The target is a bacterial peptidyl-prolyl cis-trans isomerase.

Target sequence: MTIDAGKQYTATIETEKGNMVVELFAKDVPKTVNNFVFLAREGFYDGSTFHRVIPGFMAQGGDPTGTGMGNAGYRFDDEFTEHKHEAGTLSMANSGPNTNSAQFFITFTPQHGLDNKHSVFGQLIEGMDVLESLTPRDPSKNPQFTGDKILRVTIEEK

Starting nanobody, numbered sequentially along the chain: QVQLVESGGALVQPGGSLRLSCAASGFISGFIWARWYRQAPGKEREWVAGINYGNGFTSYEDSVKGRFTISRDDARNTVYLQMNSLKPEDTAVYYCAKAMILSPGEAKKYWGQGTQVTVSS

This is the structural model for those sequences.
Amino acid sequence: MTIDAGKQYTATIETEKGNMVVELFAKDVPKTVNNFVFLAREGFYDGSTFHRVIPGFMAQGGDPTGTGMGNAGYRFDDEFTEHKHEAGTLSMANSGPNTNSAQFFITFTPQHGLDNKHSVFGQLIEGMDVLESLTPRDPSKNPQFTGDKILRVTIEEK
Amino acid sequence: QVQLVESGGALVQPGGSLRLSCAASGFISGFIWARWYRQAPGKEREWVAGINYGNGFTSYEDSVKGRFTISRDDARNTVYLQMNSLKPEDTAVYYCAKAMILSPGEAKKYWGQGTQVTVSS
């Protein structure tokens, strides 16, 4: 555990379209927040993309390869809490129970069908306009362009 | 044992060019990035350039942008820093670093001993 769960954590996701600032629920979701903070501080997300952006649903990123198959080389267990998928919710992508790695998504709208299936670990507090400006991209349509780039993710601890 | 060895540091005149190399001994895979750092006398070590292995993304400190280029040759397990239009303020010991993730929350970083670059008229 590299975070202090008693402290407040925010992340700035710097993109080609501008910055998004998210509050991380370190107290309530410590393992998942620790993983995200660790990967961000290592520069794991630098140069990755929002490779799947489905209007009205969510924007997904955190795969350095941009294919949807990339991960951090490990899996870890789900962390389900009272936090629900509202608009601007930061949550972990997965491929079923207890398959969290590096990929995450931010919801455009409430997505309560995902509650207790994906670990919610943060909330967008600035940059909803940036989120909404991300280029729609559906990998199932075999797009011929890359998703909008995440230039870096910086962490503020207070 | 994995060791990083930098080479290519030299004394050059302002406006000159150098190419630094960082070779890893032994076969090892799974690095997530390679980075160059430098440390001038009396100063803290500062990041200069980086390359991410997963996507090839390169990044540079502002003062070297447009003059320095990081690249890699995976077949030789080597990372390069091409330094053009060198200035006296580029004088420093240059260090190569590479990292891999071992487990959640744990990274292993490898450092070389450094190579001296001196830019002097």

All structures and binding outcomes here are computed predictions, and none has been measured.

The first candidate makes two edits in the binder's CDR3 loop, P104E and K108E, and predicted affinity increases sharply. Proline at 104 rests against the target's Y74, while the longer glutamate reaches F76 as well. Position 108 has no lasting contact before or after, and the binder's R35 loses its hydrogen bond to the backbone of target E42. The wider aromatic contact may explain the gain, though neither edit is tested alone. Both carry forward into the baseline, the design to beat.

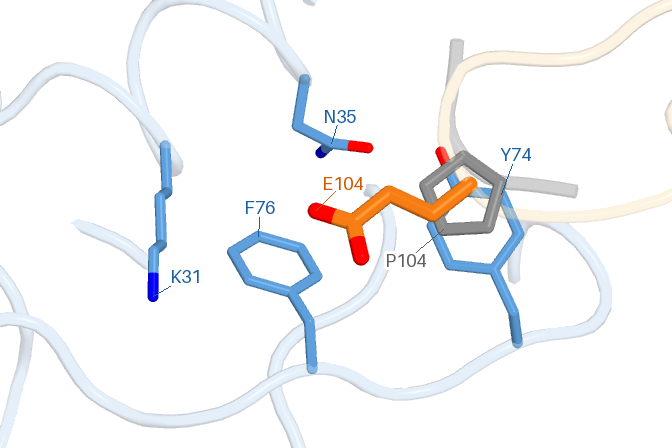
P104E beside target K31, N35, Y74 and F76, with the old side chain in gray, the new one in orange and target residues in blue. The close-ups each come from a single predicted structure, whose polar contacts are dashed; a bond that most other predictions lack is treated as absent in the text.

Next come R35Q in CDR1 and E104L in CDR3. By the model, this candidate is much less likely to bind. In the baseline, R35 only grazes target E42 and G43, while E104 lies against Y74 and F76. The edited binder cannot be placed reliably, so no new contacts explain the loss.

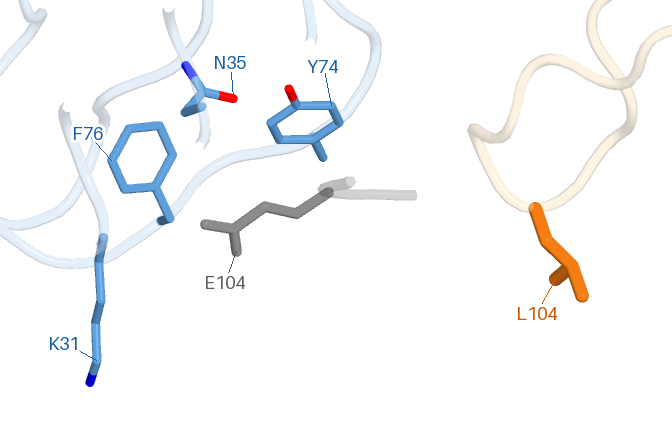
E104L, overlaid on the baseline pose, near target K31, N35, Y74 and F76.

With S103T and G105E, predicted affinity decreases steeply. Threonine at 103 skims target F38 and Y74 just as serine does. Glutamate at 105 gains a hydrogen bond to the backbone of target M1, but the binder's N55 loses its bond to target P64, and E104 slips off target F76. Glycine may allow a loop shape that larger residues disturb.

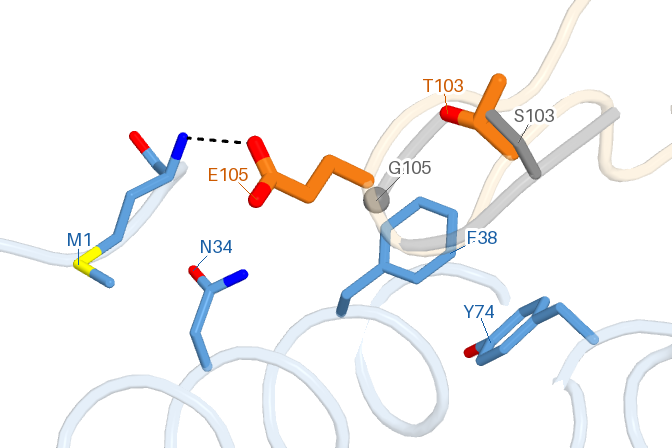
G105E and S103T with target M1, N34, F38 and Y74.

Pairing I101L with S103D makes binding far less likely in the model. The binder's I101 nestles among target F38, F44 and Y74, and S103 sits at the edge of that aromatic patch. No dependable pose emerges for the candidate. Leucine's different branching may fit poorly, or aspartate's charge may be unwelcome beside the rings.

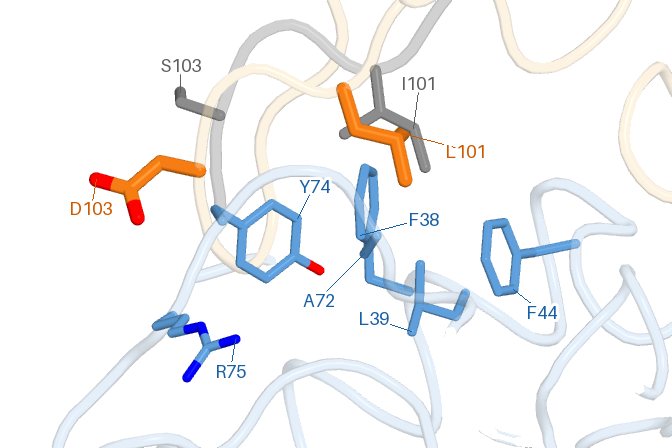
I101L and S103D among target F38, L39, F44 and Y74.

E104P restores the starting proline, here alongside A107S, and predicted affinity falls a long way. The edits replace the glutamate that reaches target F76 and put a hydroxyl on the small alanine that sits against target F38 and E42. Either could be costly, but the model settles on no clear complex.

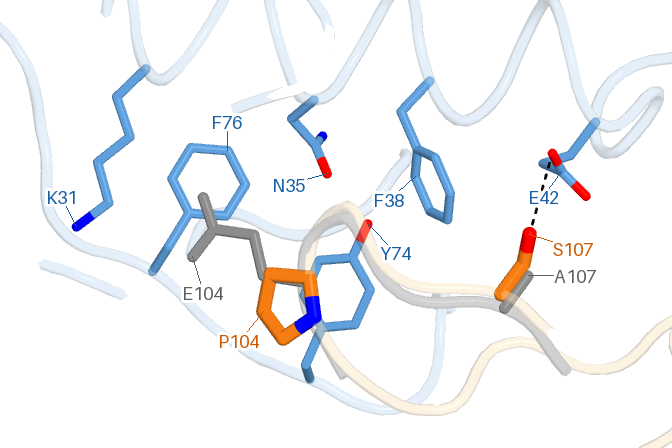
A107S and E104P near target F38, E42, Y74 and F76.

The candidate carrying S103Y and G105Q shows a large decrease in predicted affinity. Tyrosine at 103 finds no stable partner, whereas glutamine at 105 goes well beyond glycine's light touch, hydrogen bonding to target N34 and leaning on N35, F38 and Y74. The binder's W33 and R35 also gain bonds to target E42, although E104 loses target F76. With so much gained, the contacts do not readily explain the result.

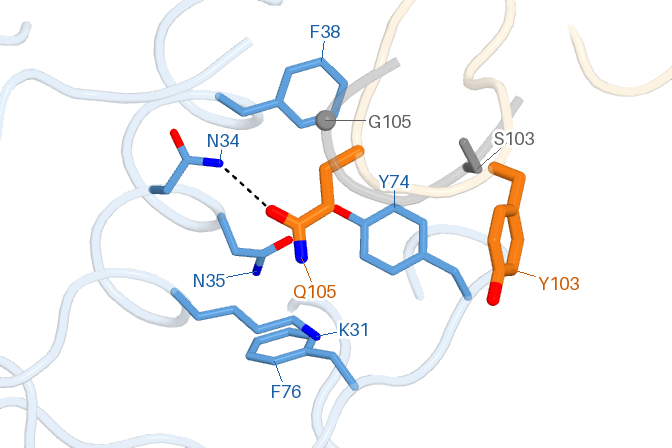
G105Q and S103Y beside target N34, N35, F38, Y74 and F76.

Combining E104Y and G105S leaves the nanobody much less likely to bind, by the model. Tyrosine keeps the contacts with target Y74 and F76, adds K31 and N35, and bonds to N34 through its own backbone. Serine at 105 makes only glancing contacts, and the binder's N55 loses its bond to target P64. As before, giving up glycine may outweigh the new contacts.

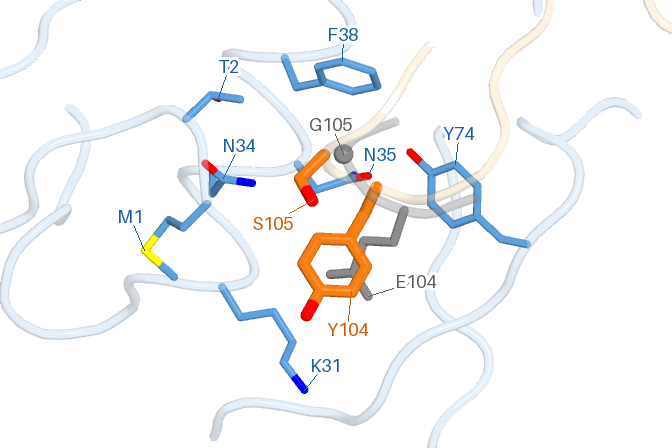
E104Y and G105S with target K31, N34, N35, F38 and Y74.

In CDR1, W33Q and R35Y together cause a steep drop in predicted affinity. The baseline's W33 donates a hydrogen bond to the backbone of target E42, with R35 loosely alongside. Glutamine might not reproduce that geometry, or tyrosine might crowd the site, but the predicted pose is too uncertain to tell.

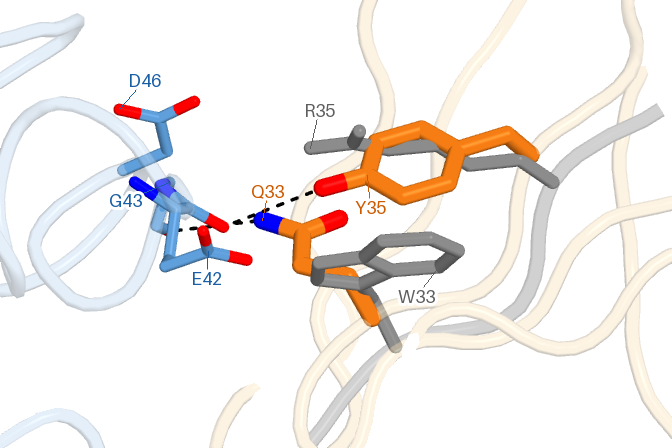
W33Q and R35Y facing target E42, G43 and D46.

I32Y and I101W swap two isoleucines for aromatics, and modelled binding becomes far less likely. Both isoleucines touch target F44, and I101 also meets F38 and Y74. The candidate has no convincing placement, possibly because this patch lacks room for the larger rings.

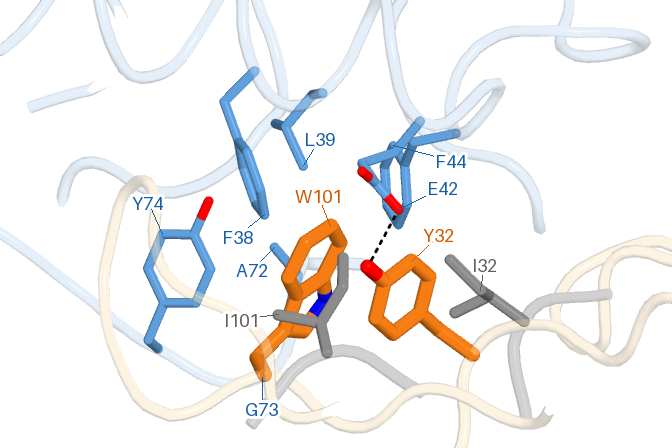
I101W and I32Y among target F38, L39, F44 and Y74.

Over in CDR2, G54L and G56N increase predicted affinity. Glycine at 54 only brushes target P64 and T65, while leucine settles against F44 and P64, a nonpolar surface that suits it. Position 56 makes no steady contact either way. The binder's R35 regains its bond to the backbone of target E42, and N52 adds one to the backbone of target F44. Leucine looks the likelier contributor, but the edits arrive together, and both join the baseline.

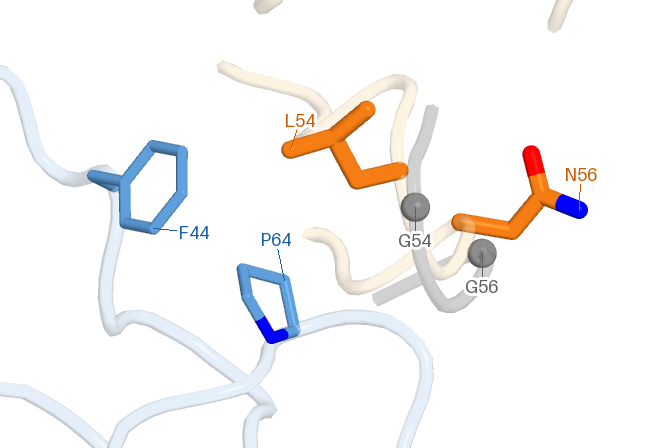
G54L and G56N beside target F44 and P64.

Against this baseline, N52E with E104F greatly decreases predicted affinity. The binder's N52 hydrogen bonds to the backbone of target G43, F44 and D46. Glutamate gives up those bonds and puts a negative charge beside the negative D46, a plausible source of repulsion. Phenylalanine at 104 extends its reach to target K31 and N35, while the binder's R35 loses its bond to target E42.

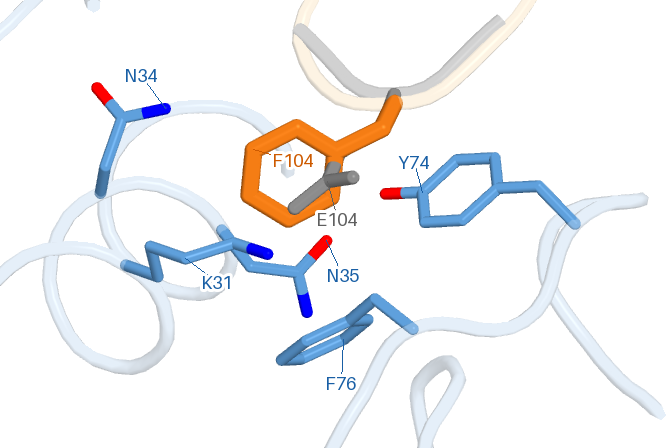
E104F with target K31, N34, N35, Y74 and F76.

A candidate with N52D, F57W and S103G is far less likely to bind, according to the model, which finds no trustworthy pose for it. Aspartate would again bring an acid toward target D46. Tryptophan may also be too bulky where the binder's F57 lies across target D46, G47, K149 and L151, and glycine at the lightly engaged 103 could loosen CDR3.

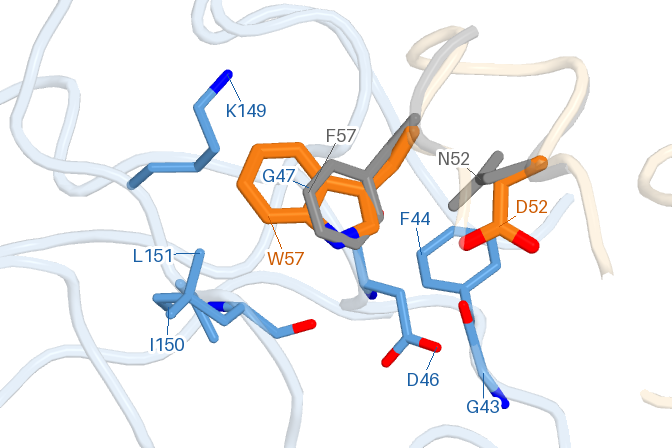
F57W and N52D, overlaid on the baseline pose, near target F44, D46, G47, K149 and L151.

R35T, F57D and K109S touch all three loops, and predicted affinity decreases heavily. They remove the arginine that bonds to target E42, the ring that spans target D46 to L151 on the folded surface, and the lysine that forms a salt bridge with E42. Without a reliable structure for the candidate, these losses cannot be weighed against one another.

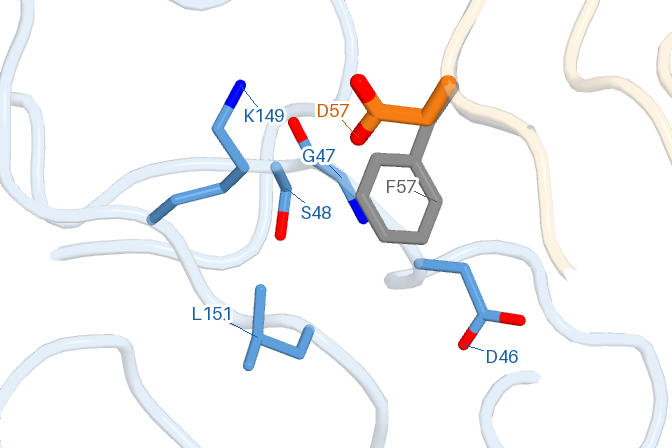
F57D, overlaid on the baseline pose, near target D46, G47, S48, K149 and L151.

With N52R and L54M, the model rates binding as much less likely. Locally, little seems lost: arginine keeps asparagine's backbone bonds and adds packing against target F44 and D46, while methionine covers F44 and P64 as leucine does. However, the binder's N55 loses its bond to target D46 and its packing against G47, and R35 lets go of target E42. The longer side chains may be displacing their neighbours.

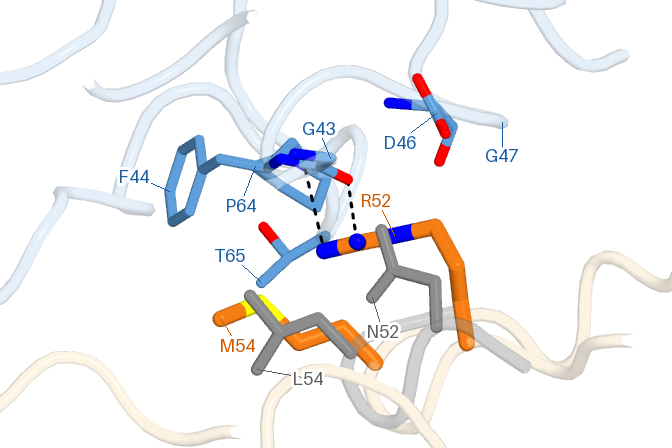
N52R and L54M beside target G43, F44, D46, G47 and P64.

The next candidate combines W33H, Y53L and M100R, and predicted affinity increases. Histidine hydrogen bonds to both the backbone and side chain of target E42, as tryptophan does in the current baseline. Positions 53 and 100 have no persistent target contact before or after, and the binder's K109 loses its salt bridge to E42. The contacts leave this gain unexplained. All three edits enter the baseline.

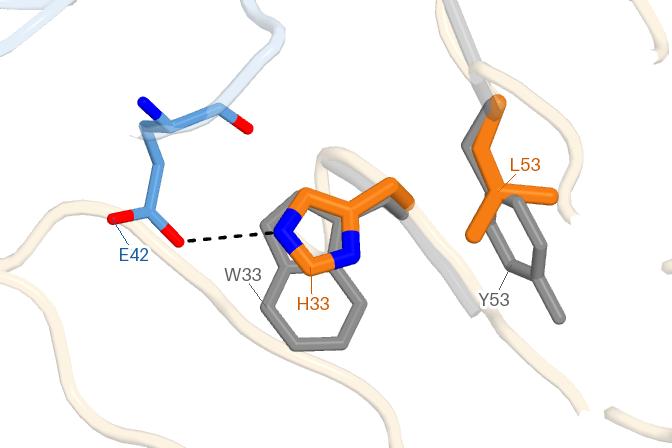
W33H and Y53L with target E42.

G105D and E106Y decrease predicted affinity. Where glycine lightly touches target T2 and F38, aspartate bonds to the backbone of M1, and position 106 still only skims F38. The binder's E104 loses target F76, as it did in the candidates with E105 and Q105, which suggests that a side chain at 105 can shift the loop.

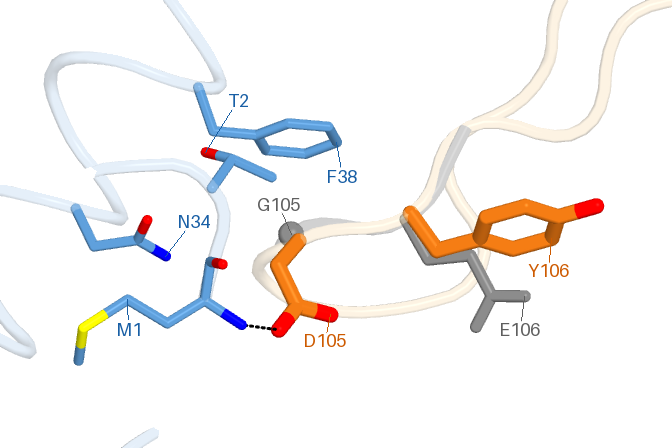
G105D and E106Y near target M1, T2, N34 and F38.

L54V with E104Y leaves predicted affinity about the same. Valine keeps target P64 but trades F44 for T65. Tyrosine retains target Y74 and F76, spreads onto K31 and N35, and hydrogen bonds to N34 and the K31 backbone. Meanwhile, the binder's H33 loses its bond to the side chain of target E42. Gains and losses may cancel, and the baseline stays as it is.

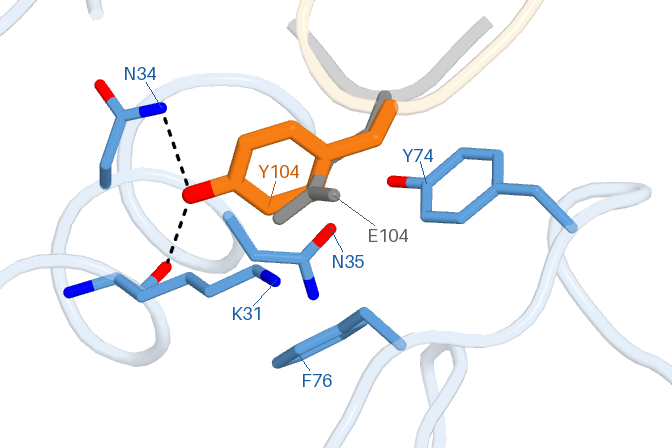
E104Y beside target K31, N34, N35, Y74 and F76.

N52H, F57S and E104V make the nanobody far less likely to bind in the model. They replace the asparagine that bonds to the backbone of target F44 and D46, strip away the ring at 57, and shorten the side chain that reaches target Y74 and F76. No credible pose results, so the cause stays open.

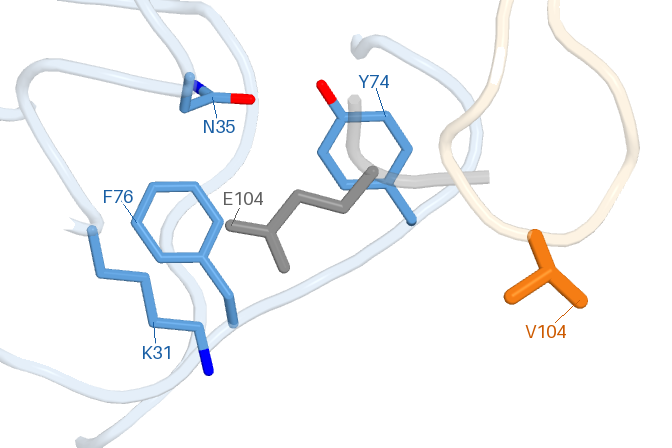
E104V, overlaid on the baseline pose, near target K31, N35, Y74 and F76.

The best design overall carries W33H, Y53L, G54L, G56N, M100R, P104E and K108E. Its predicted affinity is far higher than the starting nanobody's, and its interface is modelled with confidence.

Final sequence: QVQLVESGGALVQPGGSLRLSCAASGFISGFIHARWYRQAPGKEREWVAGINLLNNFTSYEDSVKGRFTISRDDARNTVYLQMNSLKPEDTAVYYCAKARILSEGEAEKYWGQGTQVTVSS

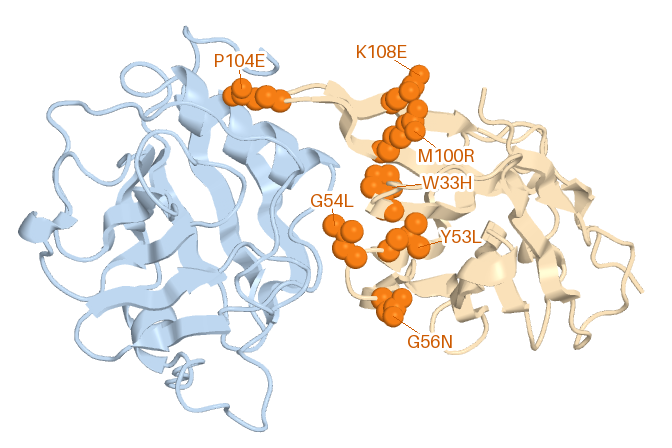
The whole final complex, with the target in pale blue, the binder in pale orange and side chains that differ from the start as orange spheres.

The predictions favor a binder that covers the target's aromatic surface with side chains of the right size. That means isoleucine at 101 against F38, F44 and Y74, a small alanine at 107 against F38 and E42, and an aliphatic residue such as leucine at 54 against F44 and P64. Position 104 appears to benefit from reaching both Y74 and F76. Glutamate does this, and tyrosine is tolerated in a candidate that keeps G105.

They also favor hydrogen bonds to the target's exposed backbone. The binder's H33 and R35 hold target E42, while its compact, neutral N52 and N55 between them engage target F44, D46, G47 and P64. Next to these, the binder's F57 lays a flat ring over target D46, G47, K149 and L151. The salt bridge from the binder's K109 appears dispensable.

The predictions argue against acids near target D46, bulky replacements at binder positions 32, 52 and 101, and the loss of F57 or G105, although each of these lessons comes from combined edits. Extra contacts alone are a poor guide: several candidates gain them while disturbing N55 or E104, and their predicted affinity falls.